Designing an antibody against a HIRAN domain-containing protein

A histidine on a target loop sits at the centre of this site, with both antibody chains gathered around it. The target is a HIRAN domain-containing protein from Bacillales, and the binder is an antibody Fv. Every structure and binding outcome here is computed, and none is measured.

Target sequence: MYSNGDRISEDNHFNDHIQHQVPVRIYLEKNHRDIGYVERVTHSFIKVNSTYYNRGLYTFVSRPGY

Starting antibody: VH: EVQLLESGGGLVQPGGSLRLSCAASGFTANSPMSSWVRQAPGKGLEWVSAIHTHGGNKYYADSVKGRFTISRDNSKNTLYLQMNSLRAEDTAVYYCAKDSISTGSNTFWGQGTLVTVSS VL: DIVMTQSPDSLAVSLGERATINCKSSQSLPVNSNNLYFVAWYQQKPGQPPKLLIYWSSTRESGVPDRFSGSGSGTDFTLTISSLQAEDVAVYYCQQALDLPLTFGQGTKVEIK

This is the structural model for those sequences.
Amino acid sequence: MYSNGDRISEDNHFNDHIQHQVPVRIYLEKNHRDIGYVERVTHSFIKVNSTYYNRGLYTFVSRPGY
Amino acid sequence: EVQLLESGGGLVQPGGSLRLSCAASGFTANSPMSSWVRQAPGKGLEWVSAIHTHGGNKYYADSVKGRFTISRDNSKNTLYLQMNSLRAEDTAVYYCAKDSISTGSNTFWGQGTLVTVSS
Amino acid sequence: DIVMTQSPDSLAVSLGERATINCKSSQSLPVNSNNLYFVAWYQQKPGQPPKLLIYWSSTRESGVPDRFSGSGSGTDFTLTISSLQAEDVAVYYCQQALDLPLTFGQGTKVEIK
């Protein structure tokens, strides 16, 4: 499964986070921007907390047990 | 200045193969996804395939899945489309396109390369 | 799949007059954090590749004249050319930019009347 701090970038990994209700932490460069559950995965965007984050700009980090 | 140049098109018989290339230069904008979009003569635009600039995510239209393979070589800034088991309905101009972070849409387009599949 | 349906298929407009192109999605489209829809509009002149005109449903791409505007919500989107110029003769395509397959409308040919 995923460890705390694992970087998530692949579709199957994001879909696993939806299925298992594991939150992600979202960064722009090194700055924390959000934390929440993945609601939707598209080819260009990850929806978290009702916001579509461009997956080519933001970094997503697994936070199991948050 | 961003430039995209496709190559590798040509005339091929049904069942044949071609490999398209798209050379990119001048990129200073973040472009997380590259695509192939085709246009049959006198017809509209059809998305064919896409690949992320980083990572393993690749995507295909149902009409080409299993026959076409998209790939990239980031060290050469080059996008590829391997087309196998070609059919007459694959006849089209094939464009390479790249998105940008700011637009979320295909901002950059090449001039296209013609693929003709004819017996 | 999200189907994008344009109307009309072709449109003849006198120079200086308004051209209106409609695009309807088969599903209601969501908005981004700025309440803008995942819709793009492209212009394609004969023998040329498509050129991005409008993204986020209503935002003009750099270098696109003010006479081009996008609007709409939900399933119904519109490209308007407020005062048609000779260089605007082209085929126009809408596209949903949310999900794969990235689907285009069938195109609208705009001509001078």

Numbering runs sequentially along each chain, without an antibody scheme. The central target residue is His43. Near it lie the target's acidic Glu10 and Asp11, and an aromatic patch formed by Phe45 and Tyr52. Each step makes one or more swaps in the current lead, initially the starting antibody, and is judged against it.

What happens with heavy-chain His52Glu and Asn57Arg, both in CDR-H2?

Result: Predicted affinity decreases sharply. In the current lead, His52 hydrogen-bonds to the backbone of target His43 and rests against target Arg55, while Asn57 bonds to the backbone of target Ser9 and Asp11. The variant cannot be placed reliably. The new charges look complementary to their neighbours, but may not replace those precise backbone bonds. Both swaps are dropped.

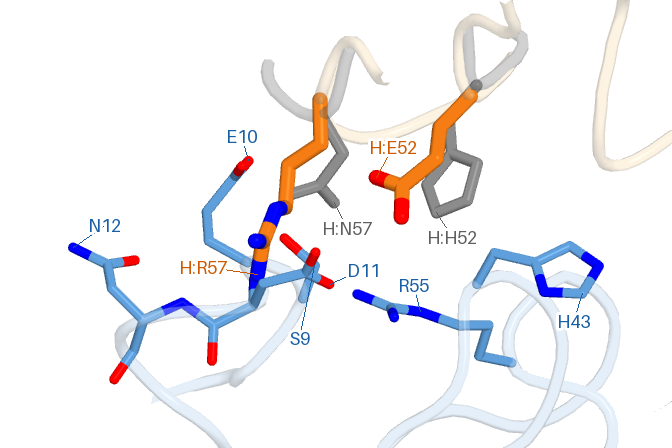
Heavy-chain His52Glu and Asn57Arg are overlaid on the earlier pose near target Glu10, Asp11, His43 and Arg55, with old side chains gray, new ones orange and target residues blue. Throughout, dashed lines are the polar contacts of just the one model drawn; only those that persist from model to model count as bonds in the text.

How does heavy-chain Tyr59Phe in CDR-H2 fare with light-chain Leu98Tyr in CDR-L3?

Result: Computed binding goes down steeply, and no dependable pose emerges. Heavy-chain Tyr59 normally hydrogen-bonds to target Asp11 and lies against target His43; phenylalanine lacks its hydroxyl. Light-chain Leu98 sits against target Tyr52, where a larger ring might crowd. Either could be responsible, and neither is kept.

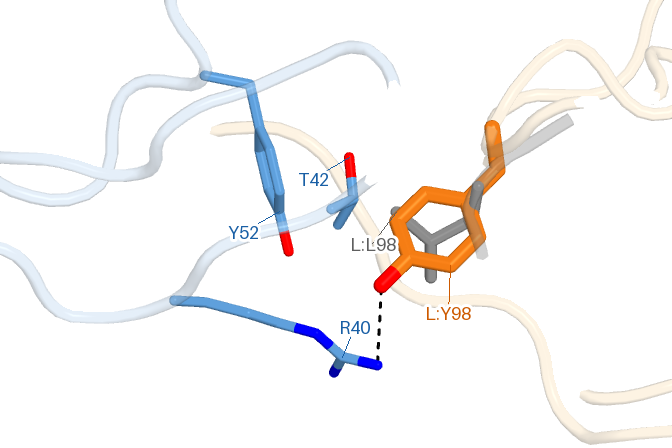
Light-chain Leu98Tyr is shown with target Arg40, Thr42 and Tyr52.

What does heavy-chain Ile101Ala do in CDR-H3?

Result: Predicted affinity is about unchanged. Isoleucine touches target Gly56 and Leu57. Alanine keeps the Leu57 contact and makes a backbone hydrogen bond to target Asn54, while heavy-chain Asn30 picks up the backbone of target Gly56. These gains may offset the lost bulk. The current lead keeps isoleucine.

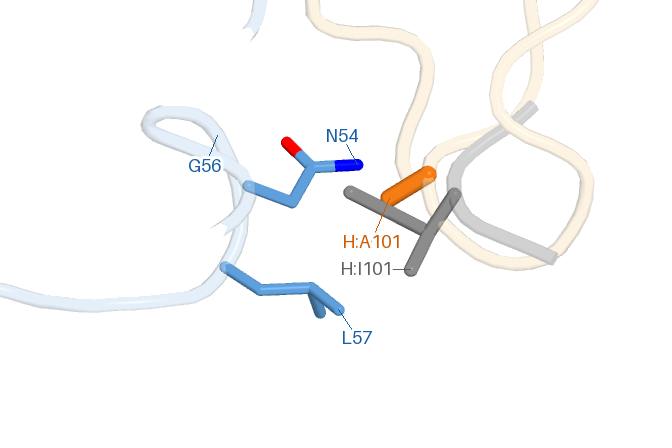
Heavy-chain Ile101Ala appears beside target Asn54, Gly56 and Leu57.

What follows from heavy-chain Gly56Lys with light-chain Phe38Arg and Asp99Asn?

Result: There is a large decrease in predicted affinity, with the pose left uncertain. In the current lead, heavy-chain Gly56 bonds through its backbone to target Glu10. Light-chain Phe38, in CDR-L1, nestles against target Phe45 and Tyr52, and light-chain Asp99, in CDR-L3, forms a salt bridge with target Arg40. Putting charge on the aromatic patch and neutralizing the salt bridge are both plausible costs. The set is discarded.

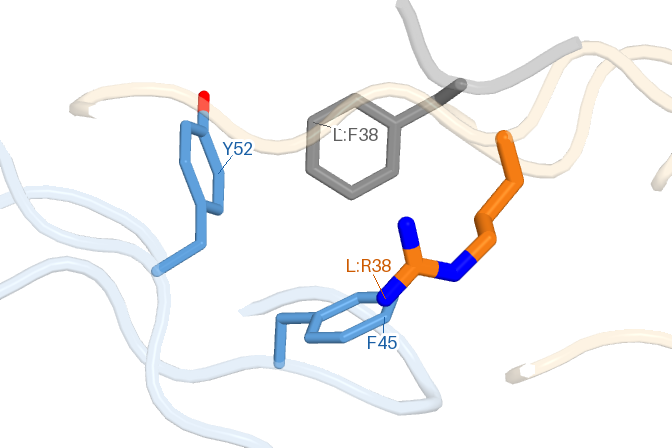
Light-chain Phe38Arg is overlaid on the earlier pose beside target Phe45 and Tyr52.

What about heavy-chain Gly55His and Tyr59Trp in CDR-H2, plus heavy-chain Asp99Tyr in CDR-H3?

Result: Computed binding goes down a long way. Heavy-chain Gly55 and Asp99 only graze target Glu10 and Ser44, respectively, and Tyr59 supplies the hydroxyl for target Asp11. Every replacement is bulkier, so crowding is possible, but no trustworthy pose shows it. None is retained.

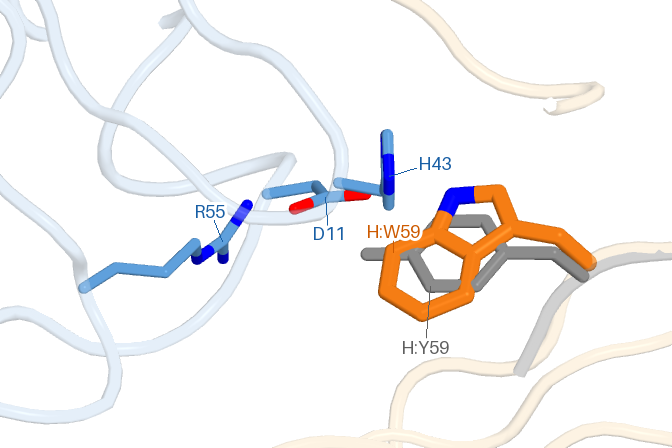
Heavy-chain Tyr59Trp is overlaid on the earlier pose near target Asp11, His43 and Arg55.

How does the antibody respond to heavy-chain Tyr59Arg with light-chain Val31Thr in CDR-L1 and Leu100Asp in CDR-L3?

Result: Predicted affinity decreases, and the binding arrangement is unresolved. Heavy-chain Tyr59 and light-chain Leu100 both flank target His43 in the current lead, while light-chain Val31 just brushes target Tyr52. Arginine could pair with target Asp11, but gives up the aromatic ring. The loss cannot be assigned to one swap, and the current lead stands.

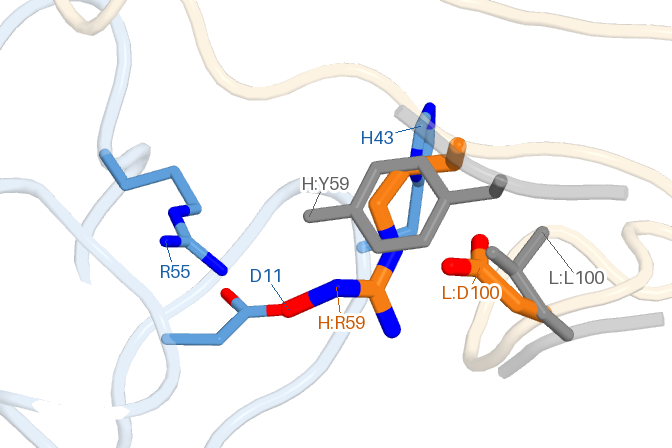
Heavy-chain Tyr59Arg and light-chain Leu100Asp are shown with target Asp11, His43 and Arg55.

What comes of heavy-chain Ile101Lys together with light-chain Pro30Ala in CDR-L1?

Result: Computed binding goes down, without a convincing pose. Lysine brings charge to where heavy-chain Ile101 meets target Gly56 and Leu57. Alanine removes the proline ring that rests on target Tyr52 and may loosen its loop. The pair is set aside.

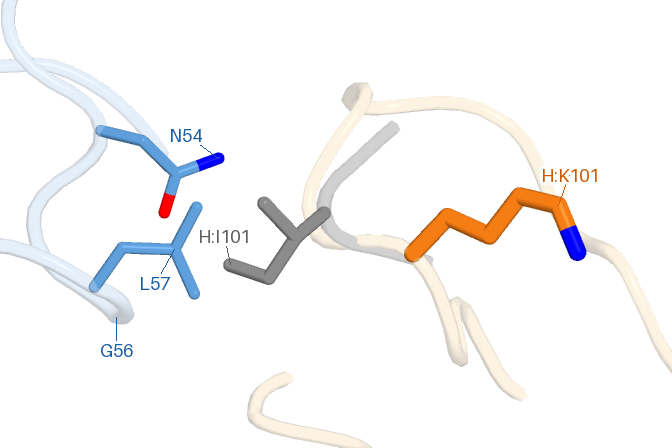
Heavy-chain Ile101Lys is drawn near target Asn54, Gly56 and Leu57.

What is the effect of light-chain Phe38Tyr, Ala97Thr and Leu98Asp?

Result: Predicted affinity decreases greatly. Light-chain Phe38 and Leu98 cover the target's aromatic patch, and Ala97 lightly touches target His43 and Phe45. All the swaps add polarity to this largely nonpolar contact, which may be costly, though the variant has no reliable pose. They are not carried forward.

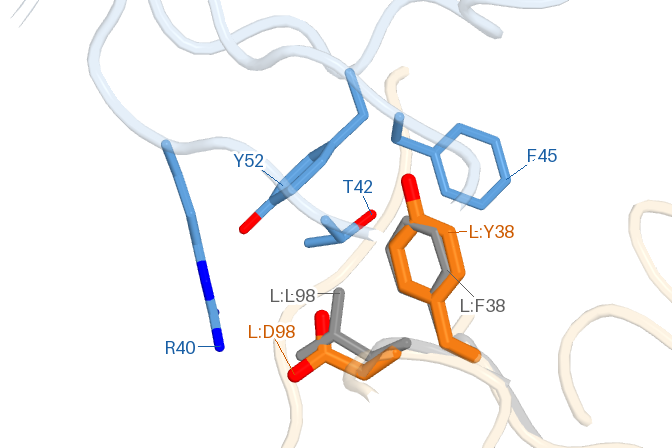
Light-chain Leu98Asp and Phe38Tyr are overlaid on the earlier pose near target Arg40, Thr42, Phe45 and Tyr52.

What does heavy-chain Gly104Thr do in CDR-H3?

Result: Computed binding goes up. Glycine makes no lasting contact, whereas threonine reaches target Phe45. Heavy-chain Ile101 also gains a backbone bond to target Asn54, and heavy-chain Asn57 settles against target Asp11. Similar side gains accompany Ile101Ala without benefit, so filling the space beside Phe45 is the likelier explanation. This variant becomes the current lead.

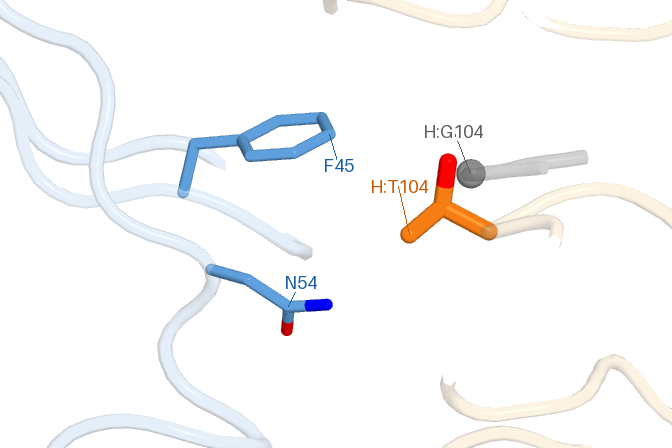
Heavy-chain Gly104Thr is shown with target Phe45 and Asn54.

How do heavy-chain Ser102Glu and Thr104Ala, both in CDR-H3, compare?

Result: Predicted affinity increases. Alanine still touches target Phe45, and neither serine nor glutamate at heavy-chain position 102 holds a target contact. Heavy-chain Asn30 gains a bond to the backbone of target Gly56 and light-chain Leu98 meets target Arg40, while the bond to target Asn54 disappears. These shifts do not clearly explain the gain. Both swaps enter the current lead.

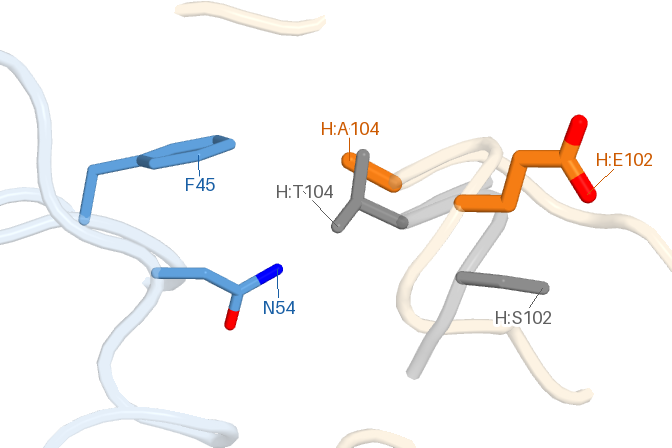
Heavy-chain Thr104Ala and Ser102Glu appear with target Phe45 and Asn54.

What happens with heavy-chain Tyr59Asn and Ile101Leu plus light-chain Asp99Tyr?

Result: Computed binding goes down sharply, leaving no credible pose. Asparagine lacks the reach and ring that heavy-chain Tyr59 offers target Asp11 and His43. Leucine reshapes the contact with target Leu57, and tyrosine cannot form the salt bridge to target Arg40. The polar losses seem the stronger suspects, but none is tested alone. All are dropped.

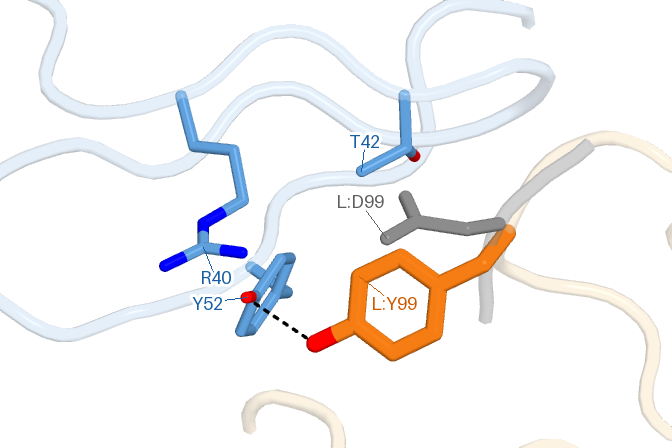
Light-chain Asp99Tyr is drawn with target Arg40, Thr42 and Tyr52.

What does light-chain Val31Asn do by itself?

Result: Predicted affinity stays about level. Valine's glancing contact with target Tyr52 vanishes, and heavy-chain Ile101 regains its backbone bond to target Asn54. This edge position seems to contribute little, and the current lead is unchanged.

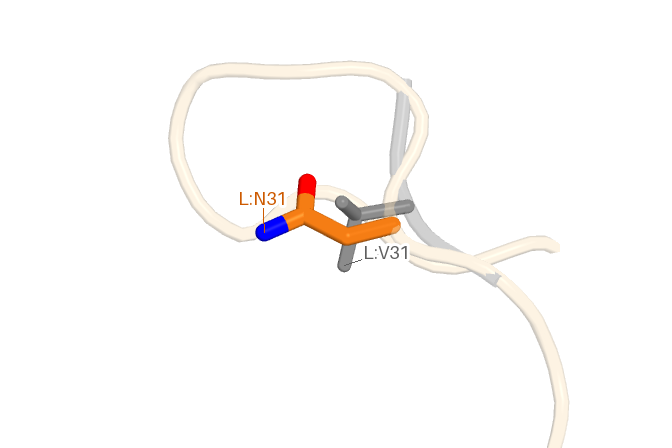
Light-chain Val31Asn is shown with no target residue close enough to draw.

And what of heavy-chain Ala104Thr combined with light-chain Val31Asn and Leu100Asp?

Result: Computed binding goes up. Threonine touches target Ser44 as well as Phe45. Light-chain Asp100 keeps leucine's contact with target His43 and adds a hydrogen bond, which suits a polar imidazole ring, while light-chain Asn31 remains peripheral. Heavy-chain framework Trp47 joins in at His43 and the bond to target Asn54 returns, though the contacts newly made by heavy-chain Asn30 and light-chain Leu98 in the Ser102Glu step are lost.

Val31Asn is neutral alone, which points toward the other swaps without separating them. Leu100Asp also belongs to an earlier losing set, so its company evidently matters. All three pass into the current lead.

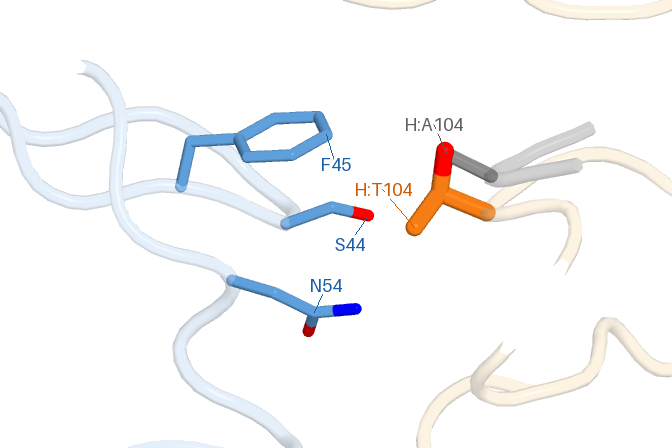
Heavy-chain Ala104Thr is shown beside target Ser44, Phe45 and Asn54.

How do light-chain Tyr37Asn and Val39Leu in CDR-L1 fare?

Result: Predicted affinity decreases steeply. Neither position holds a target contact before or after. Yet heavy-chain Thr104 loses target Ser44, and light-chain Asp100 loses its hydrogen bond to target His43. The swapped residues flank light-chain Phe38 and may help hold the binding loops in shape. The current lead stays.

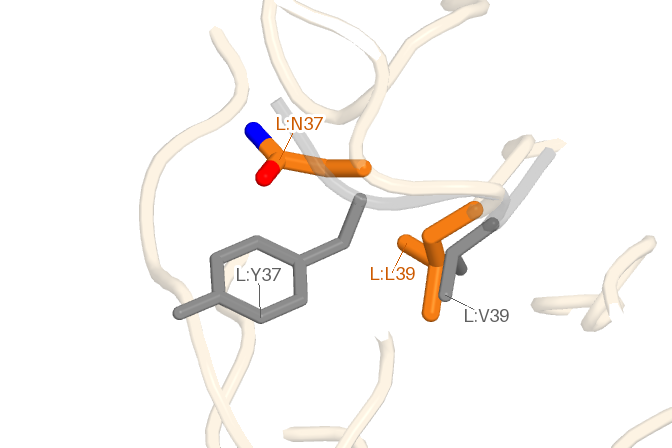
Light-chain Tyr37Asn and Val39Leu are shown with no target residue in drawing range.

What does heavy-chain Gly55Ala do in CDR-H2?

Result: Computed binding goes down by a wide margin. Glycine only skims target Glu10, and alanine gains contact with target Ser9. However, heavy-chain Gly56 loses its backbone bond to Glu10, and light-chain Leu98 leaves target Phe45 and Tyr52. The loop probably needs glycine's small size or backbone freedom, consistent with the loss in the step containing Gly55His. Glycine remains.

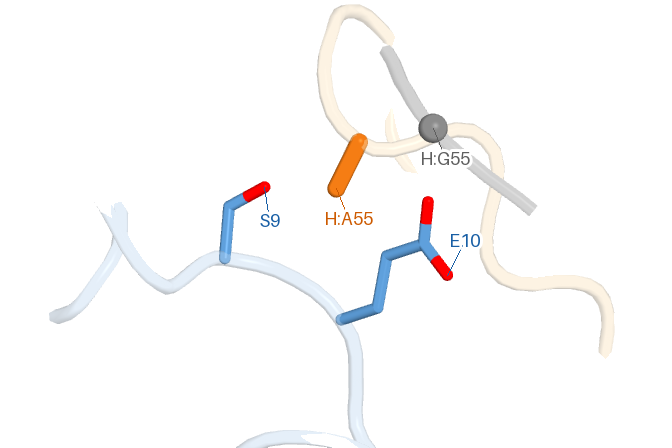
Heavy-chain Gly55Ala appears next to target Ser9 and Glu10.

What does heavy-chain Asn57Asp do in the same loop?

Result: Little changes in predicted affinity. Aspartate keeps the bond to the backbone of target Asp11, loses the one to target Ser9, and forms a salt bridge with target Arg55. It also puts negative charge beside target Glu10 and Asp11, so attraction and repulsion may cancel. Asparagine is retained.

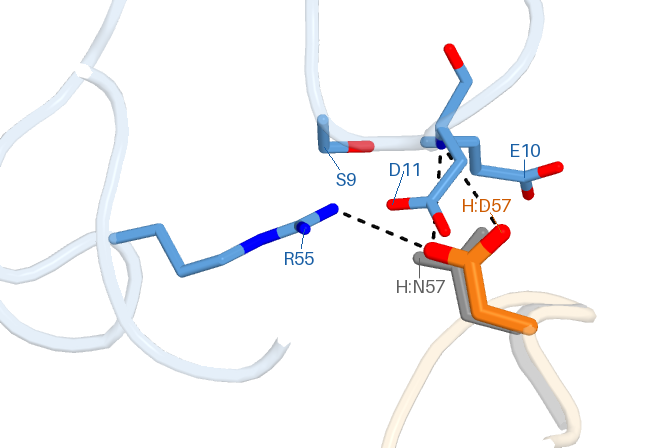
Heavy-chain Asn57Asp is shown among target Ser9, Glu10, Asp11 and Arg55.

The best design overall carries heavy-chain Ser102Glu and Gly104Thr with light-chain Val31Asn and Leu100Asp. Its predicted affinity is far above that of the starting antibody, and its interface is modelled with confidence.

Final antibody: VH: EVQLLESGGGLVQPGGSLRLSCAASGFTANSPMSSWVRQAPGKGLEWVSAIHTHGGNKYYADSVKGRFTISRDNSKNTLYLQMNSLRAEDTAVYYCAKDSIETTSNTFWGQGTLVTVSS VL: DIVMTQSPDSLAVSLGERATINCKSSQSLPNNSNNLYFVAWYQQKPGQPPKLLIYWSSTRESGVPDRFSGSGSGTDFTLTISSLQAEDVAVYYCQQALDDPLTFGQGTKVEIK

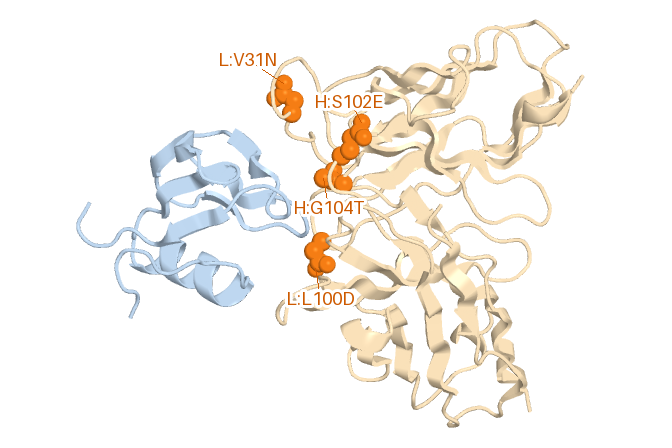
The whole final complex shows the target in pale blue and the binder in pale orange, with side chains that differ from the start as orange spheres.

What does this target want from a binder? The predictions favor enclosing target His43 with heavy-chain Met33, Trp47 and Tyr59 and light-chain Leu102, with hydrogen bonds from heavy-chain His52 and light-chain Asp100. At target Phe45 and Tyr52, they favor nonpolar cover from light-chain Pro30, Phe38 and Leu98, plus a small side chain, threonine or alanine, at heavy-chain position 104.

Around the rim, the favored partners are light-chain Asp99 for target Arg40, the heavy-chain Tyr59 hydroxyl for target Asp11, and asparagine or aspartate at heavy-chain position 57 for the nearby target backbone. Heavy-chain position 101 accepts isoleucine or alanine against target Leu57.

The predictions argue against adding a side chain at heavy-chain Gly55. Less certainly, because those swaps come in groups, they also discourage replacing heavy-chain Tyr59, removing the charge of light-chain Asp99, placing charge on the aromatic patch, or disturbing light-chain Tyr37 and Val39, even though that pair makes no steady contact with the target.